A single tryptophan stood out in the binding site of this target, a Sel1 repeat protein from *Kingella denitrificans*. Sel1 repeats are helix pairs that stack into a curved array, and here the tryptophan lay among small, greasy and acidic side chains.

Target sequence: MSFNPQRLQLDTAFAHIDKGNYEAAAPVLRRFAEQGDIDAQYQLAFMLEHGLGVKTDLEGAVHWYAKAAEQGDDSAQFNLGLSYAQGEGVPQDYDEAAKWWKRAAKQDNKDAQAALEELAKIRAEES

The starting binder was a 76-residue minibinder that met the target with two helices. This was the first parent sequence, the design each mutant was built from and compared with.

Starting binder sequence: MAESEEEAEEKNKKLRRKIRRGDQSEEFIKEKIEVLKESGDPSDPINKLLIKILIRALPRLSPDDPIYKEILEALQ

This is the structural model for those sequences.
């Protein structure tokens, strides 16, 4: 088994998260998120959205979901779409929500597929 | 052909990501649904949309599940 000190640091941060020690994980997750690690970006966004180990920061959550989503993370694409649909951390925008959900749906994300279906129903009722 | 050790590690990383997010998503989806039901305006189209999307995102989201049908009816 090869040893990678950077991977060990990140694995240790996720082990803290599994135990509910979000505050201990946050500085490591932020460092790796800044380095482009998709899992760190997603996890940091999630923690900022829900105030886990950090103060709630909805704009910050959108920032990190967007970074992960641009890298093709389908769960981040789904969550970013929810932020746009609700106007949480960004101005409300159904068109932006649909754009991100379409990218996630192309990756067979079932939640994004359902979101597009529900959005289409609401828009049909408004017309 | 055999996967490289690097490829196997990346595959395992993606699998752990999916498992971890599943556990976190279910709990927090349920919490967000409850917040929207308790403090949101049930007549607000954005509120209705989000609740319907989130209900369908729960594990075992089936149109035939009696528990989730009851939730959908309560949101009418």
């Amino acid at each position: 088994m090869s040893f990678n000190p950077q991977r060990l640091q990140l694995d240790t941060a996720f082990a803290h998260i599994d135990k509910g020690n979000y505050e201990a994980a946050a500085p490591v997750l932020r460092r790796f998120a800044e380095q482009g690690d998709i899992d760190a970006q997603y996890q940091l966004a999630f923690m900022l959205e829900h105030g886990l180990g950090v103060k709630t920061d909805l704009e910050g959550a959108v920032h990190w979901y967007a970074k992960a989503a641009e890298q093709g993370d389908d769960s981040a694409q789904f969550n970013l779409g929810l932020s746009y649909a609700q106007g949480e951390g960004v101005p409300q925008d159904y068109d932006e929500a649909a754009k991100w959900w379409k990218r996630a749906a192309k990756q067979d994300n079932k939640d994004a597929q359902a979101a597009l279906e529900e959005l289409a129903k609401i828009r049909a009722e408004e017309s | 052909m055999a996967e490289s050790e690097e490829e196997a590690e990346e595959k395992n990383k993606k699998l752990r990501r999916k498992i971890r997010r599943g556990d976190q998503s279910e709990e927090f989806i349920k919490e967000k649904i409850e917040v929207l039901k308790e403090s949101g305006d049930p007549s607000d189209p954005i509120n209705k949309l989000l609740i319907k999307i989130l209900i369908r995102a729960l594990p075992r989201l089936s149109p035939d599940d009696p528990i989730y049908k009851e939730i959908l009816e309560a949101l009418q």

The target's tryptophan is W101. In the starting model, binder I53 on helix 2 packed against it, along with F78, A115 and E118. Nearby, binder R56 paired with the target's E117 and E118. Helix 1 lay over a more polar stretch, where binder R17 and R21 reached D39 and binder F28 covered F46, H50 and L52. All structures here, and all judgments of better or worse binding, were computed by a model from predicted interfaces; nothing was measured.

## K13N and K32H

Both mutations were on helix 1, and together they made a much poorer predicted binder, so the parent sequence stayed. In the parent, K13 had no steady partner, while K32 hydrogen-bonded to target Q86 and formed a salt bridge with E88. The model did not settle on a reliable pose for the mutant, so its new contacts could not be read. Histidine is mostly uncharged at neutral pH, so a weakened pairing with E88 may have contributed.

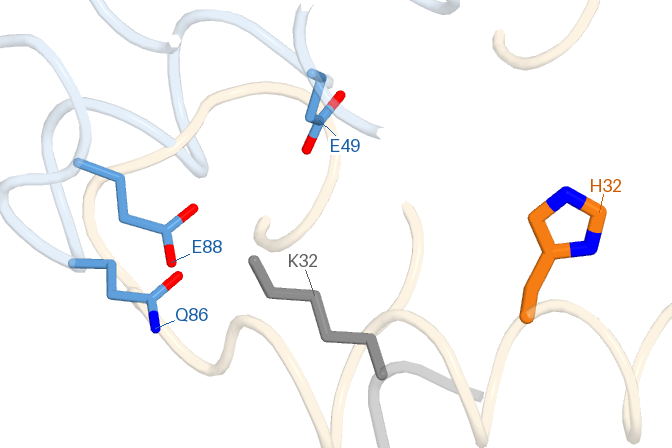
Close-up of K32H laid onto the parent's pose, with the old side chain gray, the new one orange, and target residues E49, Q86 and E88 blue. Throughout, dashed lines are the polar contacts of just the one model drawn; the text counts only contacts that most of the models share.

## K13R and K52R

These two lysine-to-arginine mutations, one on each helix, gave a better predicted binder, which became the new parent sequence. R13 now packed on target R7, despite the like charges. R52 kept K52's packing on E118 and added a salt bridge with E125, while the unchanged I53 also reached L82. The added charge pairing at 52 is a plausible reason for the gain, but the two mutations were not separated.

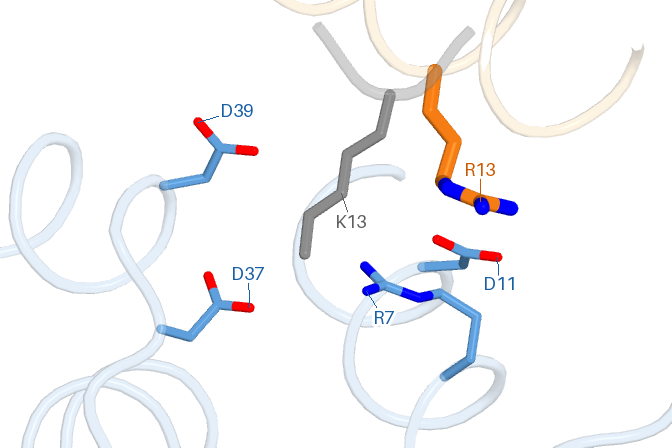
Close-up of K13R, with target residues R7, D11, D37 and D39.

## R20H and L50F

One mutation fell on helix 1 and the other on helix 2, and the pair was expected to hurt binding badly. The parent was kept. There, R20 packed on target F14 and formed a salt bridge with D18, while L50 packed on Q86. No trustworthy pose emerged for the mutant, leaving its contacts unknown. Losing most of the positive charge beside D18 may have mattered.

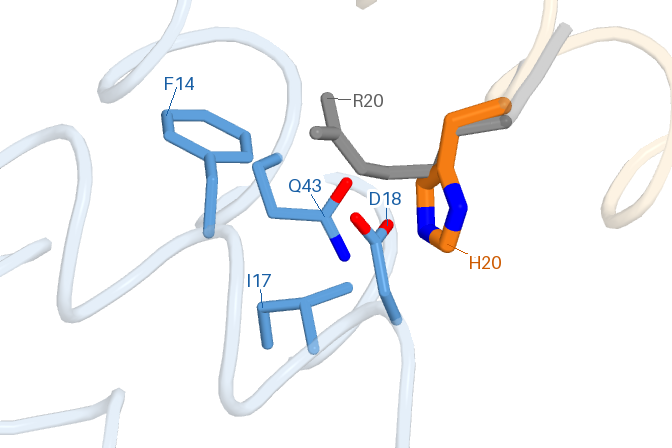
Close-up of R20H, with target residues F14, I17, D18 and Q43.

## K32E and L50K

This mutant removed a positive charge from helix 1 and placed one on helix 2. It was a far poorer predicted binder, and the parent sequence did not change. E32 lost the contacts K32 had made with Q86 and E88. K50 took up both, adding a hydrogen bond to Q86 and a salt bridge with E88 while still packing on Q86. Binder Q24 also gained a hydrogen bond to Q43. Moving the charge did not rescue the design, perhaps because E32 put a negative charge in an already acidic area.

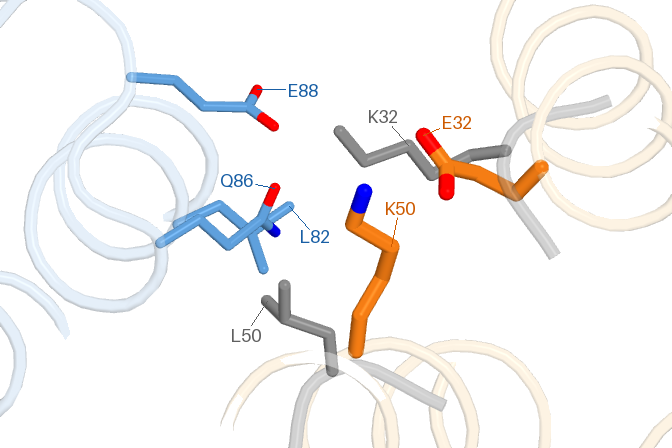
Close-up of L50K and K32E, with target residues L82, Q86 and E88.

## R52A and A57V

Both mutations were on helix 2, and the result was a poorer predicted binder, so the parent stayed in place. A52 still packed on target E118 but lost the salt bridge with E125. V57 packed on D111, just as A57 had, and binder R60 gained a salt bridge with D111. The missing charge pairing at 52 is the likeliest contact-based reason, though A57V was not tested alone.

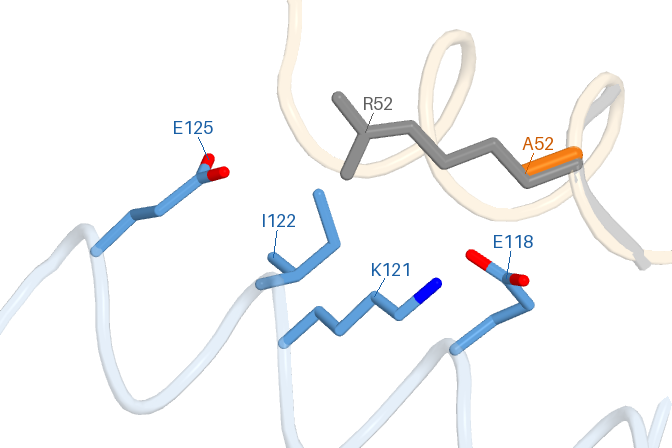
Close-up of R52A, with target residues E118, K121, I122 and E125.

## I29G and I46T

I29 was on helix 1 and I46 on helix 2. Changing both gave a better predicted binder, which was carried forward as the new parent sequence. Position 29 had no steady target contact before or after. At 46, isoleucine had packed on Q92 and Y94, and threonine hydrogen-bonded to both. A small polar side chain may simply suit these partners better than a greasy one, but the share owed to I29G is unknown.

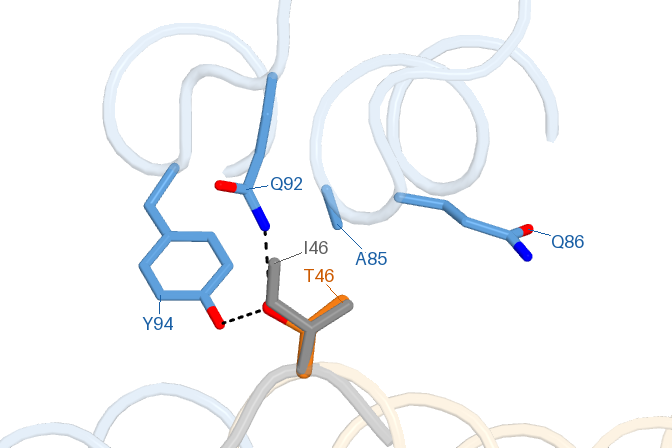
Close-up of I46T, with target residues A85, Q86, Q92 and Y94.

## K18D and I51L

With one mutation on each helix, this mutant was predicted to bind about as well as its parent, which was retained. Neither position had a steady target contact before or after, even though K18D reversed a charge. The flat result fits side chains that take little part in the interface.

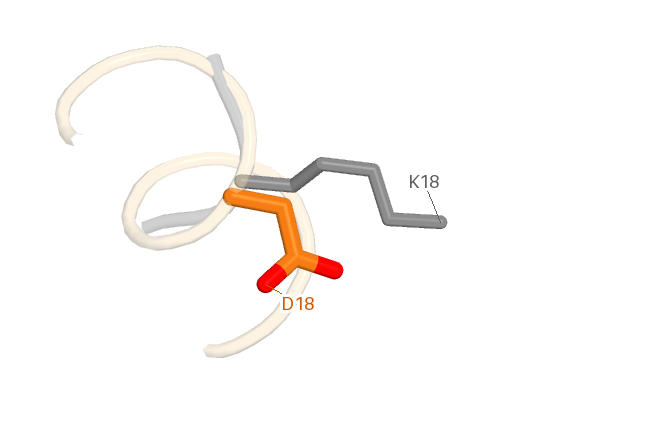
Close-up of K18D, with no target residue close enough to be drawn.

## K11Q and L50M

K11Q on helix 1 and L50M on helix 2 left predicted binding essentially unchanged, and the parent sequence remained. Position 11 had no steady target contact in either version. M50 kept the packing on Q86 and extended it to L82. Both leucine and methionine are greasy and similar in size, which may be why the exchange was tolerated.

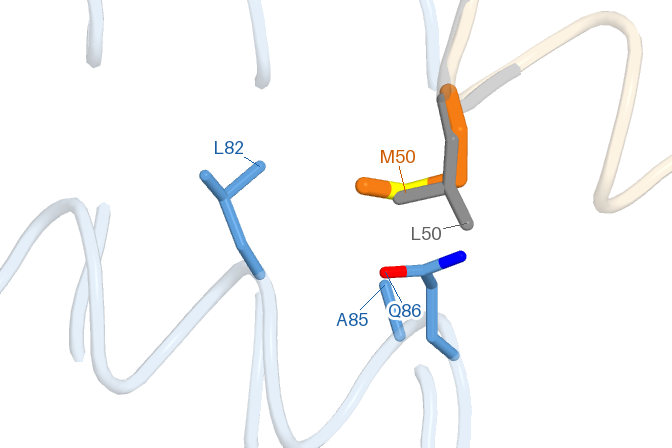
Close-up of L50M, with target residues L82, A85 and Q86.

## L49F and L54F

Two leucines on helix 2 became phenylalanines, and the mutant was a much poorer predicted binder. The parent was not replaced. F49 kept L49's contacts with Y94, E118, L119 and I122 and added W101, while F54 packed more fully on L82. Elsewhere, however, P45 lost E126, T46 lost its hydrogen bond to Q92, and R52 lost its salt bridge with E125. The larger rings may have disturbed these neighbors.

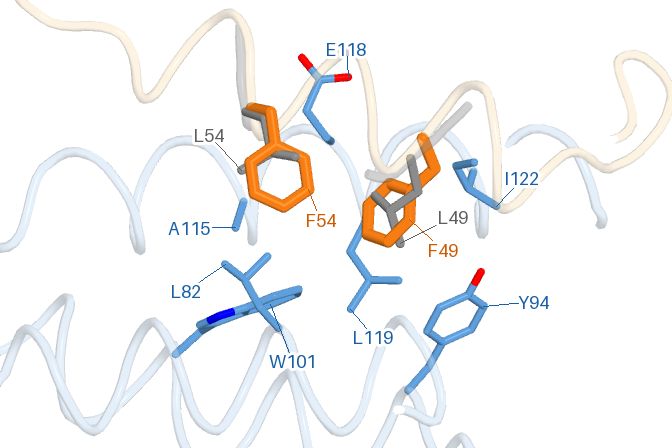
Close-up of L49F and L54F, with target residues L82, Y94, W101, A115, E118, L119 and I122.

## R21M and P45L

R21M on helix 1 and P45L on helix 2 were together expected to hurt binding severely, so the parent sequence held. R21 had formed salt bridges with target D39 and D73 and packed on Y42; M21 kept only Y42. L45 still packed on E126 and added I122, and R17 picked up a salt bridge with D73. Methionine has no charge to offer two aspartates, a probable part of the loss.

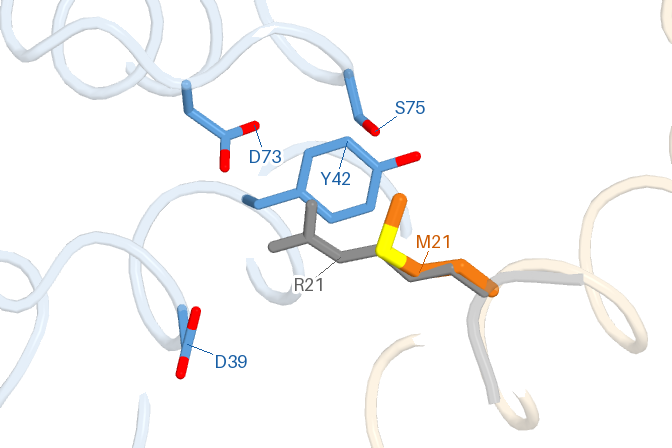
Close-up of R21M, with target residues D39, Y42, D73 and S75.

## R20F and Q24V

Both helix 1 positions became greasy, and the mutant was a far poorer predicted binder. Nothing was carried forward. In the parent, R20 packed on F14 and paired with D18, while Q24 hydrogen-bonded to Q43 and packed on F46. The mutant's pose was too uncertain to show what replaced those contacts. Neither new side chain could supply the lost polar interactions, which may help explain the result.

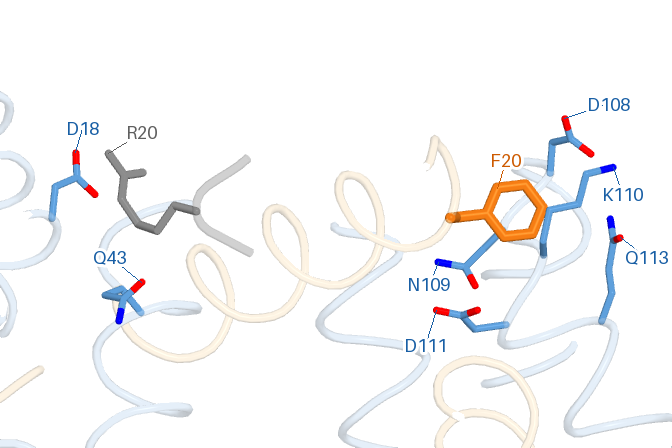
Close-up of R20F laid onto the parent's pose, with target residues D18, Q43, D108, N109, K110, D111 and Q113.

## R20D and L50M

This helix 1 and helix 2 pair gave a poorer predicted binder, and the parent sequence was kept. D20 lost F14 and faced D18 with a like charge. R17 partly filled in, packing on F14 and forming a salt bridge with D11. M50 again packed on L82 and Q86. Since L50M had made little difference alongside K11Q, suspicion falls on the repulsion at 20, though this is not proof.

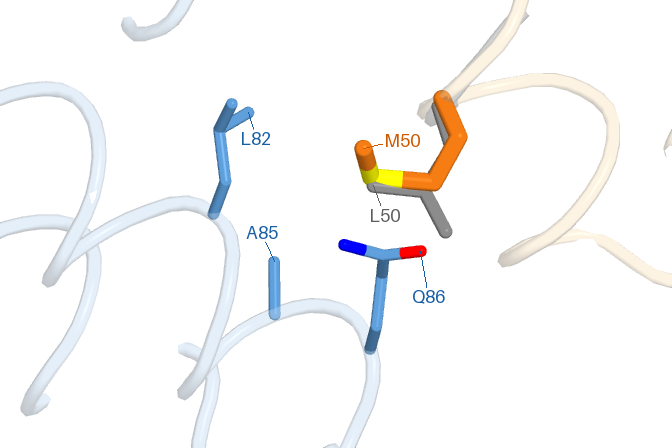
Close-up of L50M, with target residues L82, A85 and Q86.

## Q24E and L36A

Both mutations were on helix 1, and binding was predicted to be much poorer; the parent stood. E24 kept the hydrogen bond to Q43 and the packing on F46. A36 lost only L36's faint contact with Q86, and K32 gained a salt bridge with E49. These contacts do not explain so large a drop.

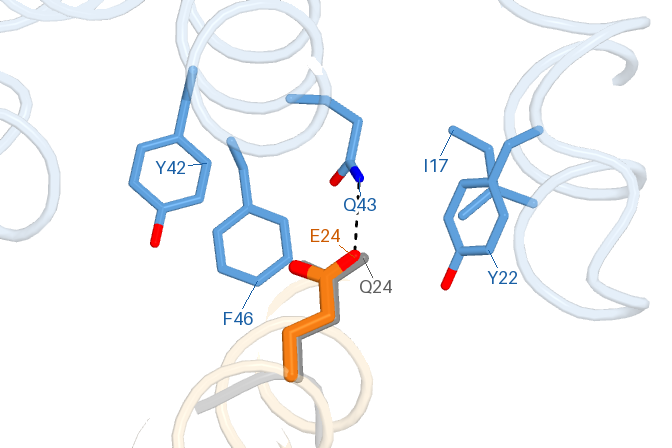
Close-up of Q24E, with target residues I17, Y22, Y42, Q43 and F46.

## Q24R and R52N

With arginine added on helix 1 and removed from helix 2, the mutant was a far poorer predicted binder than the parent, which stayed. R24 gave up Q43, hydrogen-bonded to Y22 and to the backbone of I17, and packed on I17 and F46. N52 still packed on E118 but lost the salt bridge with E125, and I53 lost L82. Asparagine's lack of charge may have contributed.

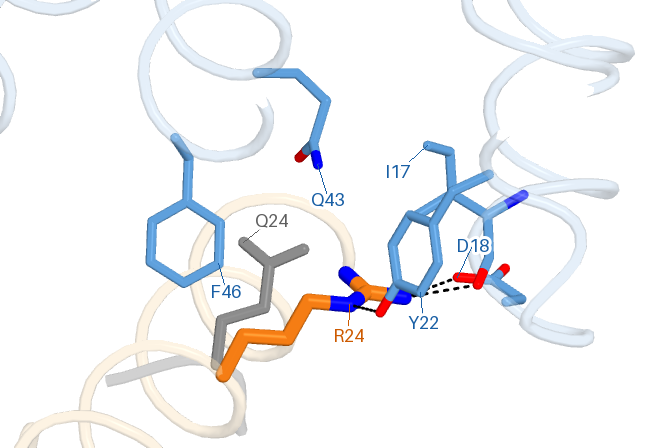
Close-up of Q24R, with target residues I17, D18, Y22, Q43 and F46.

## I53Y and R56Y

Two tyrosines on helix 2 were expected to hurt binding badly, and the parent sequence was unchanged. I53 had packed on F78, L82, W101, A115 and E118. R56 had packed on A114 and E118 and formed salt bridges with E117 and E118, with K121 close by as a like charge. The model gave no dependable pose for the mutant. Tyrosine could not replace the charge pairing at 56, one possible reason for the fall.

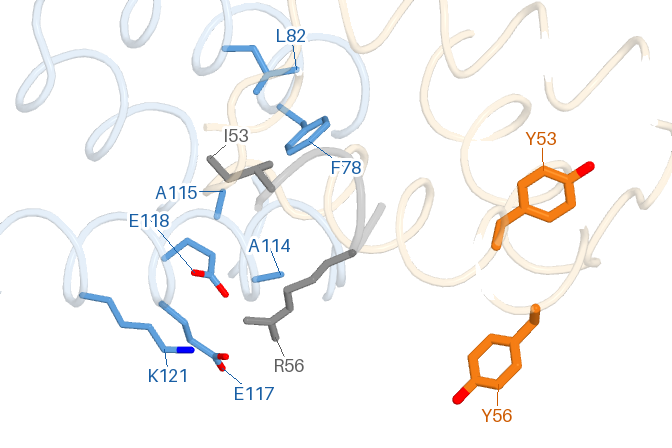
Close-up of R56Y and I53Y laid onto the parent's pose, with target residues F78, L82, A114, A115, E117, E118 and K121.

## R13K and L50F

R13K on helix 1 and L50F on helix 2 made a much poorer predicted binder, so the parent was retained. K13 kept the salt bridge with D11 and packed on it, but no longer packed on R7. F50 reached L82 as well as Q86. Around it, T46 packed on Q86, while K32 lost its hydrogen bond to Q86 and gained a salt bridge with E49. The bulkier ring may have disturbed this area.

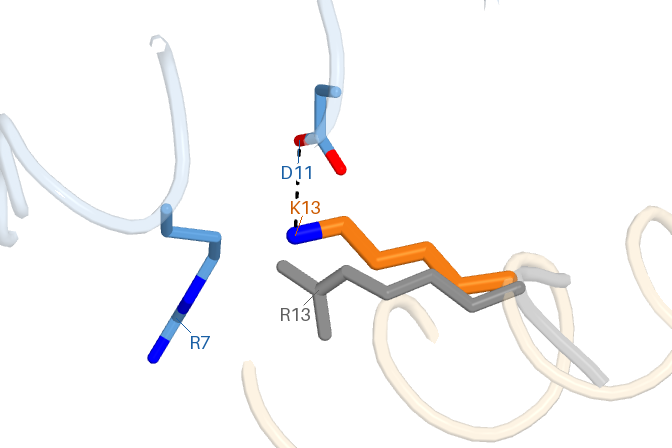
Close-up of R13K, with target residues R7 and D11.

## E6L and R56V

E6L on helix 1 and R56V on helix 2 gave a far poorer predicted binder, and the parent sequence stayed as it was. Position 6 had no steady target contact in either version. V56 kept only A114, losing the salt bridges with E117 and E118. R52 gained a salt bridge with E118, and the backbone of T46 gained a hydrogen bond to Y94. Valine's missing charge is a likely contributor.

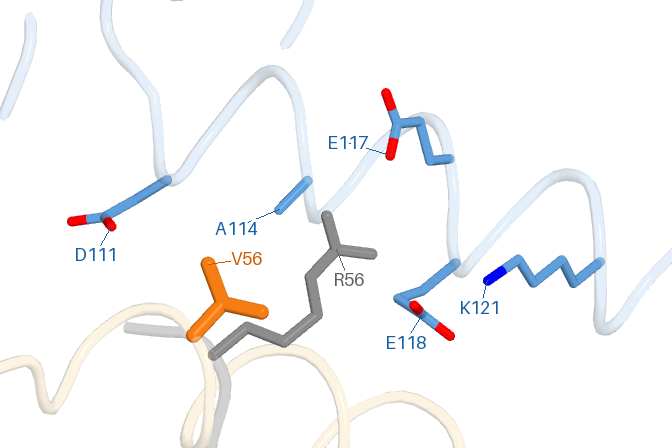
Close-up of R56V, with target residues D111, A114, E117, E118 and K121.

## Final sequence

The best design was the parent carrying K13R, I29G, I46T and K52R. It was a far better predicted binder than the starting design.

Final binder sequence: MAESEEEAEEKNRKLRRKIRRGDQSEEFGKEKIEVLKESGDPSDPTNKLLIRILIRALPRLSPDDPIYKEILEALQ

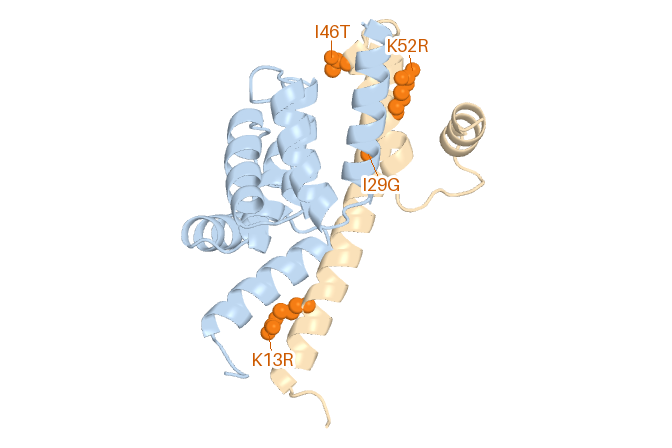
The whole final complex, with the target pale blue, the binder pale orange, and the side chains that differ from the start shown as orange spheres.

## What this target wants from a binder

The predictions favor positive side chains facing the target's acidic residues: R20 near D18, R21 near D39 and D73, K32 near E88, R52 near E125, and R56 near E117 and E118. Every tested replacement that removed the charge at these positions came with a poorer prediction, always alongside a second mutation. Arginine at 13 and 52 arrived together in a better design, so their separate shares are unknown.

Around W101, the predictions favor keeping I53 and L49; the aromatic replacements tried there fared much worse, again in pairs. At 50, leucine or methionine looks suitable, while phenylalanine and lysine appeared only in much poorer designs. Q24 looks worth keeping, since valine, glutamate and arginine all accompanied large losses, although the glutamate result is unexplained. Threonine at 46 seems to suit Q92 and Y94, with the caveat that it came with I29G.

Above all, the predictions advise against giving up charge pairs or adding bulk to the greasy contacts. New contacts alone were a poor guide: several mutants gained some and were still predicted to bind worse. Positions 11, 18 and 51, away from steady contact, tolerated the changes tried.